# Designing a minibinder against an ABM domain-containing protein

The target is an ABM domain-containing protein from Bacillaceae.

Target sequence: MYIVTNTIRVKTGFGDELIARFKETKAIQEFEGFVRLELWRTEGVTEFEELKVCTTWDKKESFEAWFKSESFKKAHSGKKGKSGNVIGSDIHKYEVVVEHAAAVPVE

Starting minibinder: SLEELYANMSKAEYERTYNEAINIGFLLWILYDMLKHASGEKAKELQEEIAELDEIYNELMRIVDIYEANN

This is the structural model for those sequences.
Amino acid sequence: MYIVTNTIRVKTGFGDELIARFKETKAIQEFEGFVRLELWRTEGVTEFEELKVCTTWDKKESFEAWFKSESFKKAHSGKKGKSGNVIGSDIHKYEVVVEHAAAVPVE
Amino acid sequence: SLEELYANMSKAEYERTYNEAINIGFLLWILYDMLKHASGEKAKELQEEIAELDEIYNELMRIVDIYEANN
Repeated sequence: MYIVTNTIRVKTGFGDELIARFKETKAIQEFEGFVRLELWRTEGVTEFEELKVCTTWDKKESFEAWFKSESFKKAHSGKKGKSGNVIGSDIHKYEVVVEHAAAVPVE
Repeated sequence: SLEELYANMSKAEYERTYNEAINIGFLLWILYDMLKHASGEKAKELQEEIAELDEIYNELMRIVDIYEANN
């Protein structure tokens, strides 16, 4: 499995609007190889809010196909502007090399 | 030319450029979704943020596309 995280830092008070957007279903969920999307809130951050969008894919190629897809490209239409409430962001990419799950009790 | 420069850049430089394009593209994906559900002053603020990031994203993807077409 392949995981991509996007860490998003926003001004205090603006995290809830981002969270609200992720409560709705998204077209990404129908893309081949998509496994799950999670939104994480980082604890212990006081000067800003930090959220992580964690997407899990069956393989790296599935993520890359989505990122290069026509539906992703059609979402982009540029105009000039200034920075808003987003202070910064980072992306990290992971291959899951070992996984253990909670034990299932034998009945 | 810049096209020749980008076509012949190192694989490491290409990978860094592509990762930054992914980073900004992902932000844009989120912001465009928010814009679709916004109006008035909120929509204007989102459009301004999107425009700055979209210019950077488009340049990064142009570089990525040039490298991939020649390698």

All structures and outcomes here are computed rather than measured, with each effect inferred by comparing predicted interfaces.

## The central face of binder helix 2

The first design combines N23T, F26W and H37W, and is disfavored by the calculation. In the starting binder, Asn23 hydrogen-bonds to target Ser89, Phe26 rests against target Asn6 and Trp66, and His37 hydrogen-bonds to target Arg21. A shorter polar group and bulkier rings may fit these sites poorly, but no reliable complex emerges to show it.

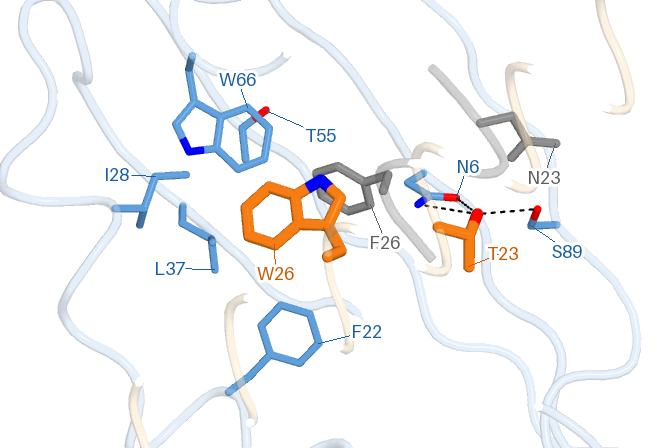
F26W and N23T near target Asn6, Trp66 and Ser89, with old side chains gray, new ones orange and target residues blue. The close-ups each come from a single predicted structure, whose polar contacts are dashed; a bond that most other predictions lack is treated as absent in the text.

Y32Q with D33E also underperforms the starting binder in silico. Binder Tyr32 lies against target Ala75, while binder Asp33 forms salt bridges with target Arg21 and Lys26. Glutamate keeps the charge, so its extra length or the lost ring could be responsible; the binder's placement is too uncertain to say.

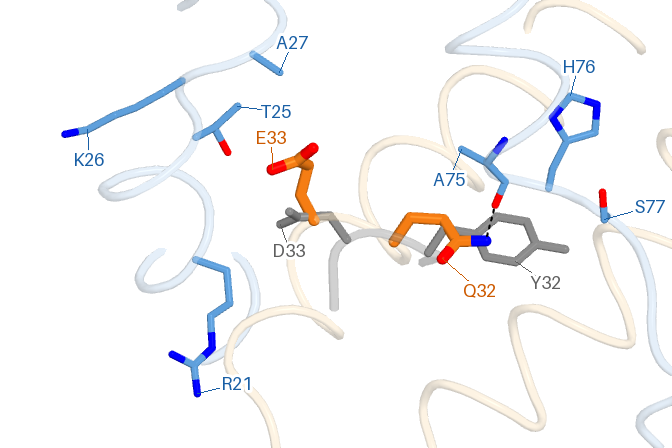
Y32Q and D33E beside target Arg21, Lys26 and Ala75.

## Polar edges and neighboring packing sites

With N19D, K42R and E49D, predicted affinity is much higher. Binder Asp19 turns a hydrogen bond to target Lys93 into a salt bridge. Binder Arg42 keeps the salt bridge to target Glu17 and adds packing against it and target Phe14. Where binder Glu49 leaned on target Val86, the shorter aspartate hydrogen-bonds to target Ser83. Each plausibly contributes, and all three carry forward in what is now the current lead.

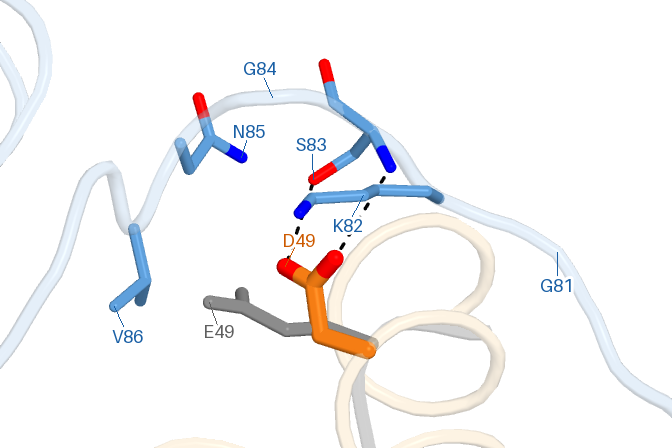
E49D beside the target loop from Gly81 to Val86.

M34K, Y57A and D65W together are expected to hurt badly, and leave the binding mode unresolved. Binder Met34 sits among target Phe14, Glu17, Leu18 and Arg21, a partly hydrophobic site that may resist a charged lysine. Alanine removes the ring that binder Tyr57 lays against target Phe67. Binder Asp65 has no stable contact to lose.

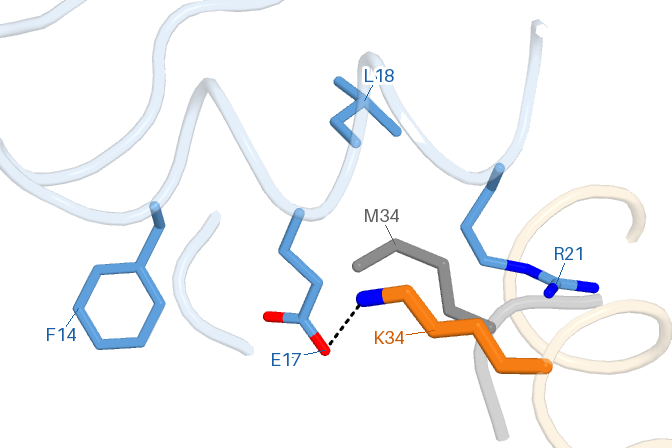
M34K among target Phe14, Glu17, Leu18 and Arg21.

The calculation strongly disfavors I22A, D33A and E45A as a set. In the current lead, Ile22 packs against target Phe63, Phe67 and Ile91, Asp33 pairs with target Arg21 and Lys26, and Glu45 hydrogen-bonds to target Asn85. Alanine can replace little of this, although without a dependable model the losses cannot be weighed.

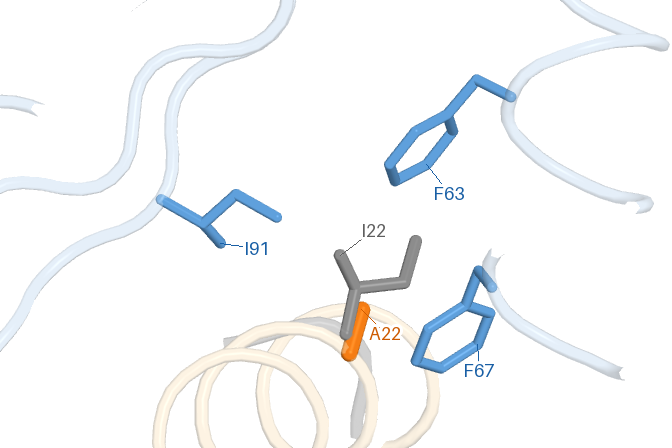
I22A facing target Phe63, Phe67 and Ile91.

I22E with A51G is predicted to be beneficial, and this design becomes the current lead. Binder Glu22 gives up target Ile91 but still packs against target Phe63 and Phe67, and it gains a salt bridge to target Lys93. Glutamate's carbon stem can cover a hydrophobic surface while its tip reaches a charge, which may outweigh repulsion from nearby target Glu64. Binder position 51 only grazes the target before and after, though binder Asp49 shifts from target Ser83 to Gly84 and Asn85.

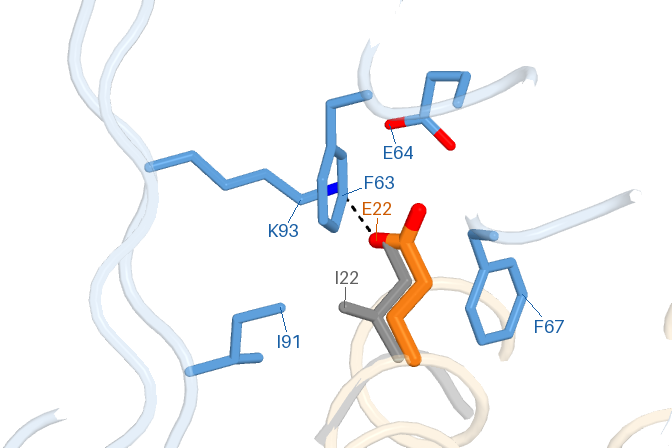
I22E among target Phe63, Glu64, Phe67, Ile91 and Lys93.

## The binder's aromatic positions and the target loop

Y18F and F26M give a much lower predicted affinity. Binder Phe18 loses tyrosine's hydrogen bond to target Glu64 but packs against target Phe67 and Lys68. Binder Met26 keeps target Asn6 and Trp66 while trading Val53 for Phe67, and binder Glu22 slips off target Phe63. A flexible methionine may fill this site less well than a flat ring, but the pair does not isolate that effect.

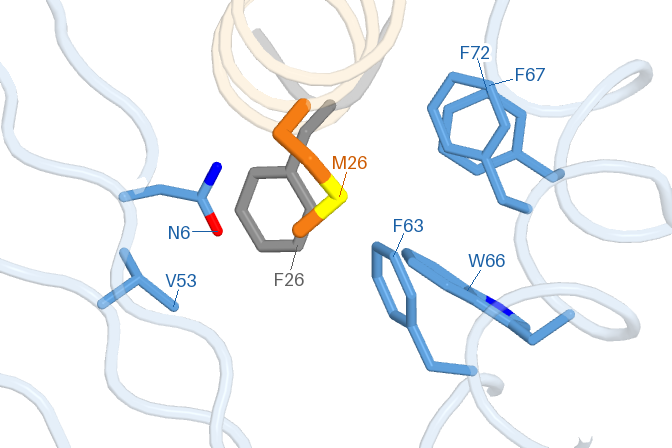
F26M among target Asn6, Val53, Trp66 and Phe67.

The design carrying W29Y and R42N underperforms by a wide margin in silico. Binder Trp29 spans target Phe22, Lys26, Ile28, Trp66, Glu70 and Phe72. The smaller tyrosine packs only against target Trp66 and Glu70, with a hydrogen bond to the backbone of target Ile28. Binder Asn42 scarcely reaches target Glu17 and loses target Phe14. Both sites appear underfilled.

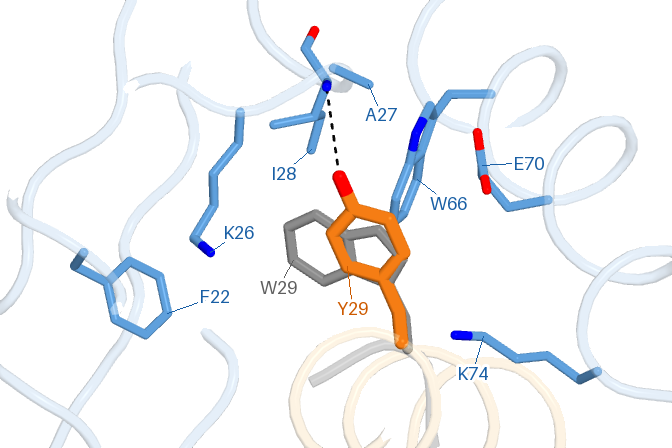
W29Y near target Phe22, Lys26, Ile28 and Trp66.

G25P, E48N and E52L are predicted to be highly deleterious, with no trustworthy arrangement of the complex. Binder Gly25 and Glu52 have only glancing contacts, while binder Glu48 packs against target Gly81 and hydrogen-bonds to target Ser83. Proline lacks the backbone hydrogen that a helix needs, so distortion of binder helix 2 is a possible cause.

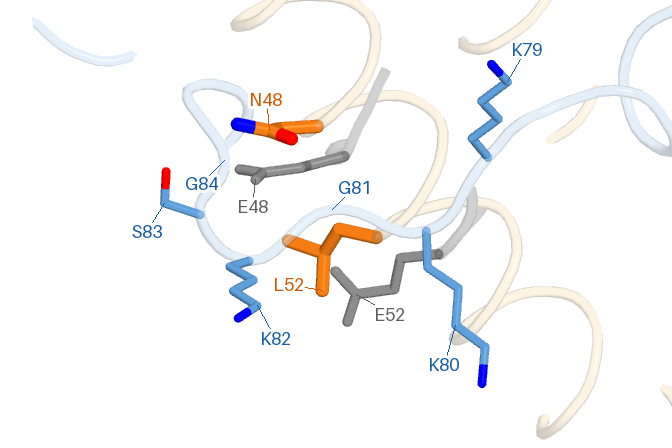
E48N and E52L along the target loop from Lys79 to Gly84.

Predicted affinity is also far lower with L27Y, Q47K and E52N. Binder Leu27 nestles against target Ile8 and Val86, where tyrosine may be too large. Binder Gln47 and Glu52 only brush the target loop, and lysine at 47 would add positive charge near target Lys79. These remain guesses because the binder cannot be placed reliably.

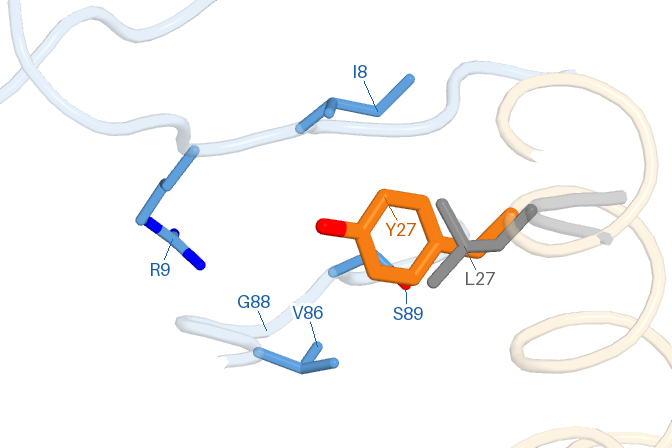
L27Y near target Ile8, Val86 and Ser89.

Y18L, E22I and N71A are strongly disfavored by the calculation. Binder Leu18 loses target Glu64 and Lys68 and just grazes target Phe67. Binder Ile22 regains target Ile91 but forfeits the salt bridge to target Lys93, which suggests that extra hydrophobic contact is a poor trade here. Binder position 71 makes no lasting contact in either form.

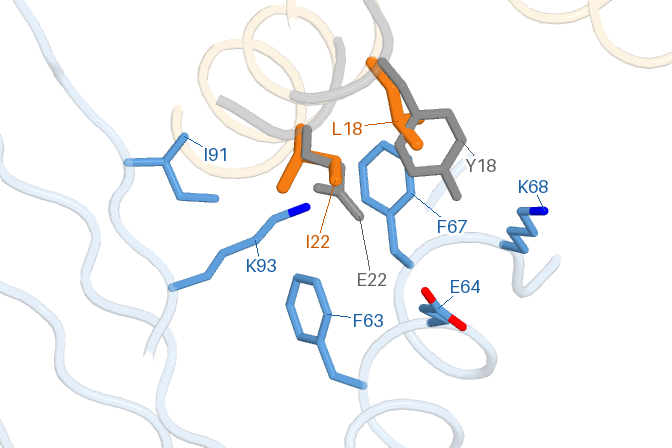
E22I and Y18L near target Phe63, Glu64, Phe67, Lys68 and Lys93.

Combining W29I, D33H and E68Y is expected to hurt severely, and yields no credible model. Isoleucine is much smaller than binder Trp29. The other changes remove the binder acids that pair with target Arg21 and Lys26 (Asp33) and with target Lys68 (Glu68). Lost packing and lost charge pairing probably compound each other.

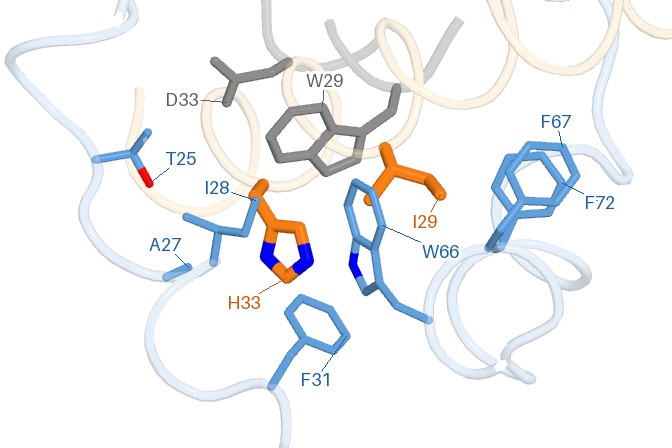
W29I and D33H near target Ile28, Trp66 and Phe72.

## The flanks near target Phe14, Phe67 and Ser83

Y18D with R42Y is predicted to be neutral, so the current lead stays. Binder Asp18 makes no stable contact, and binder Tyr42 loses the salt bridge but still packs against target Phe14 and Glu17. New contacts may compensate, including binder Leu46 against target Phe14. Apparently neither a ring at binder position 18 nor a charge at 42 is indispensable.

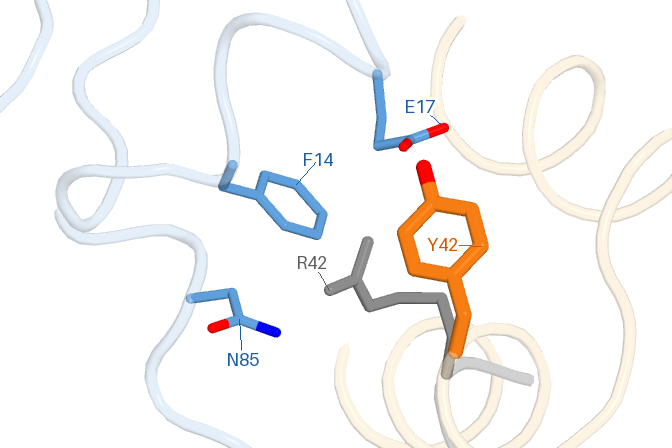
R42Y beside target Phe14, Glu17 and Asn85.

Y18F, L27V and L28V together outperform the current lead in silico, and all are carried forward. Binder Phe18 again exchanges the hydrogen bond to target Glu64 for packing against target Phe67. Binder Val27 keeps target Val86 but loses Ile8, and binder position 28 goes from faint contact to nothing steady. Binder Glu45 and Leu46 settle against target Ser83 and Phe14, respectively, though the contacts do not clearly explain the gain. Since Y18F is tolerated here, F26M becomes the likelier cause of the earlier loss.

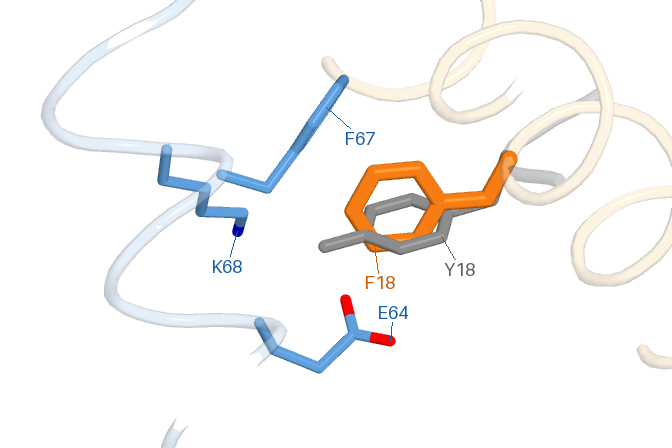
Y18F beside target Glu64, Phe67 and Lys68.

R42M and E45F are predicted to be very deleterious. Unlike arginine or tyrosine, methionine at binder position 42 holds no steady contact with target Glu17. Binder Phe45 reaches target Phe14 and Asn85 but loses the backbone hydrogen bond to target Ser83. Binder Met34 and Leu46 both leave target Phe14, so the new ring may be displacing useful packing.

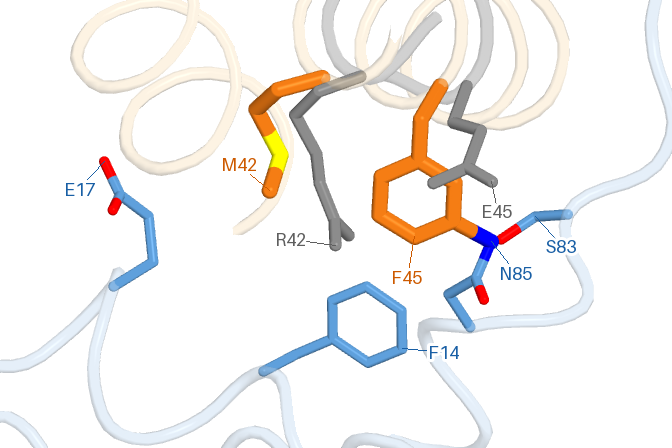
R42M and E45F near target Phe14, Glu17, Ser83 and Asn85.

E22F, G25T and V27L lower predicted affinity sharply, and the binder's position becomes uncertain. Phenylalanine cannot keep binder Glu22's salt bridge to target Lys93, and threonine adds bulk where binder Gly25 passes close to target Phe67. Leucine at binder position 27, beside target Val86, is present in earlier leads and is a less likely cause.

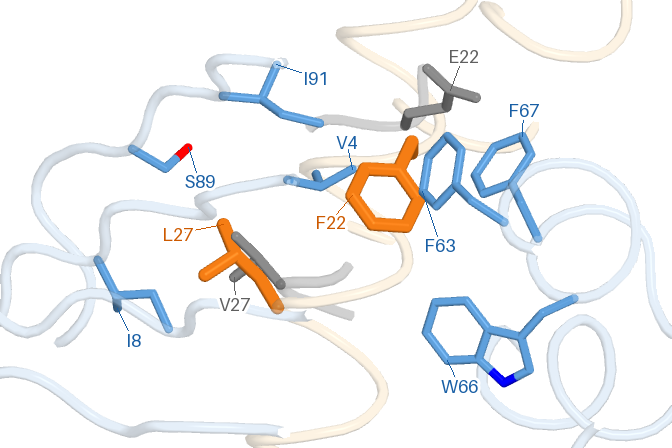
E22F and V27L near target Ile8, Phe63, Phe67 and Ile91.

A design with D19N, E22I and H37Y falls far behind the current lead in silico. Binder Asn19 and Ile22 both pack against target Ile91, but their salt bridges to target Lys93 give way to a hydrogen bond from Asn19. Binder Tyr37 still lies against target Arg21 without histidine's hydrogen bond. The result again suggests that target Lys93 is best met by negative charge.

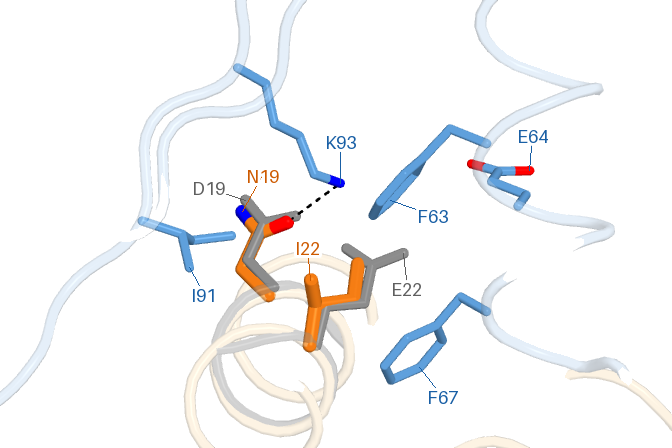
E22I and D19N near target Phe63, Phe67, Ile91 and Lys93.

D49G with N58M is expected to hurt greatly. Binder Asp49 hydrogen-bonds to target Ser83 and Asn85 and to the backbone of target Gly84 and Asn85. Glycine offers just a backbone hydrogen bond to target Lys82, and binder Glu45 also loses target Ser83. Binder position 58 is marginal in both forms, so a weakened hold on the loop is the likelier explanation.

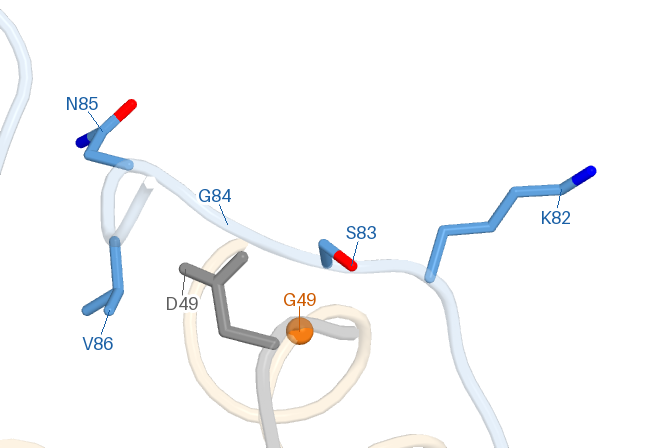
D49G beside the target loop from Lys82 to Val86.

## What this target wants from a binder

The best design overall carries Y18F, N19D, I22E, L27V, L28V, K42R, E49D and A51G. Its interface is modelled with confidence, and it far outperforms the starting binder in silico.

Final minibinder: SLEELYANMSKAEYERTFDEAENIGFVVWILYDMLKHASGERAKELQEDIGELDEIYNELMRIVDIYEANN

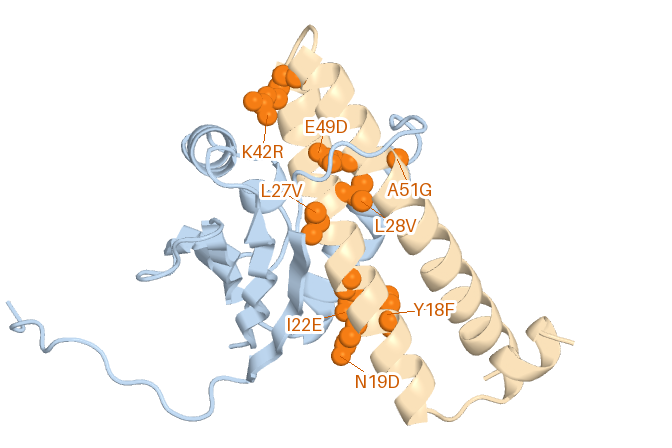
The final complex, with the target pale blue, the binder pale orange and side chains that differ from the start as orange spheres.

Because the changes come in groups, preferences at single positions are inferences. The predictions favor a hydrophobic center on binder helix 2: Phe26 and Trp29 against target Trp66 and its neighbors, a modest aliphatic residue at 27 against target Val86, and Met34 against target Phe14 and Leu18. On helix 3, binder Tyr57 covers target Phe67.

Around this center they favor matched polar groups. Binder Asp19 and Glu22 meet target Lys93, binder Asp33 meets target Arg21 and Lys26, and binder Asn23 and His37 hydrogen-bond to target Ser89 and Arg21, respectively. Binder Asp49 holds the target loop from Ser83 to Asn85. Binder position 42 suits a large side chain that stays against target Glu17, such as arginine or tyrosine, while 18 is more permissive, with phenylalanine in the best design.

The calculations argue against shrinking binder Trp29, replacing Phe26, adding bulk at 25 or a ring at 27 or 45, charging position 34, and giving up the acids at 19, 22, 33 and 49.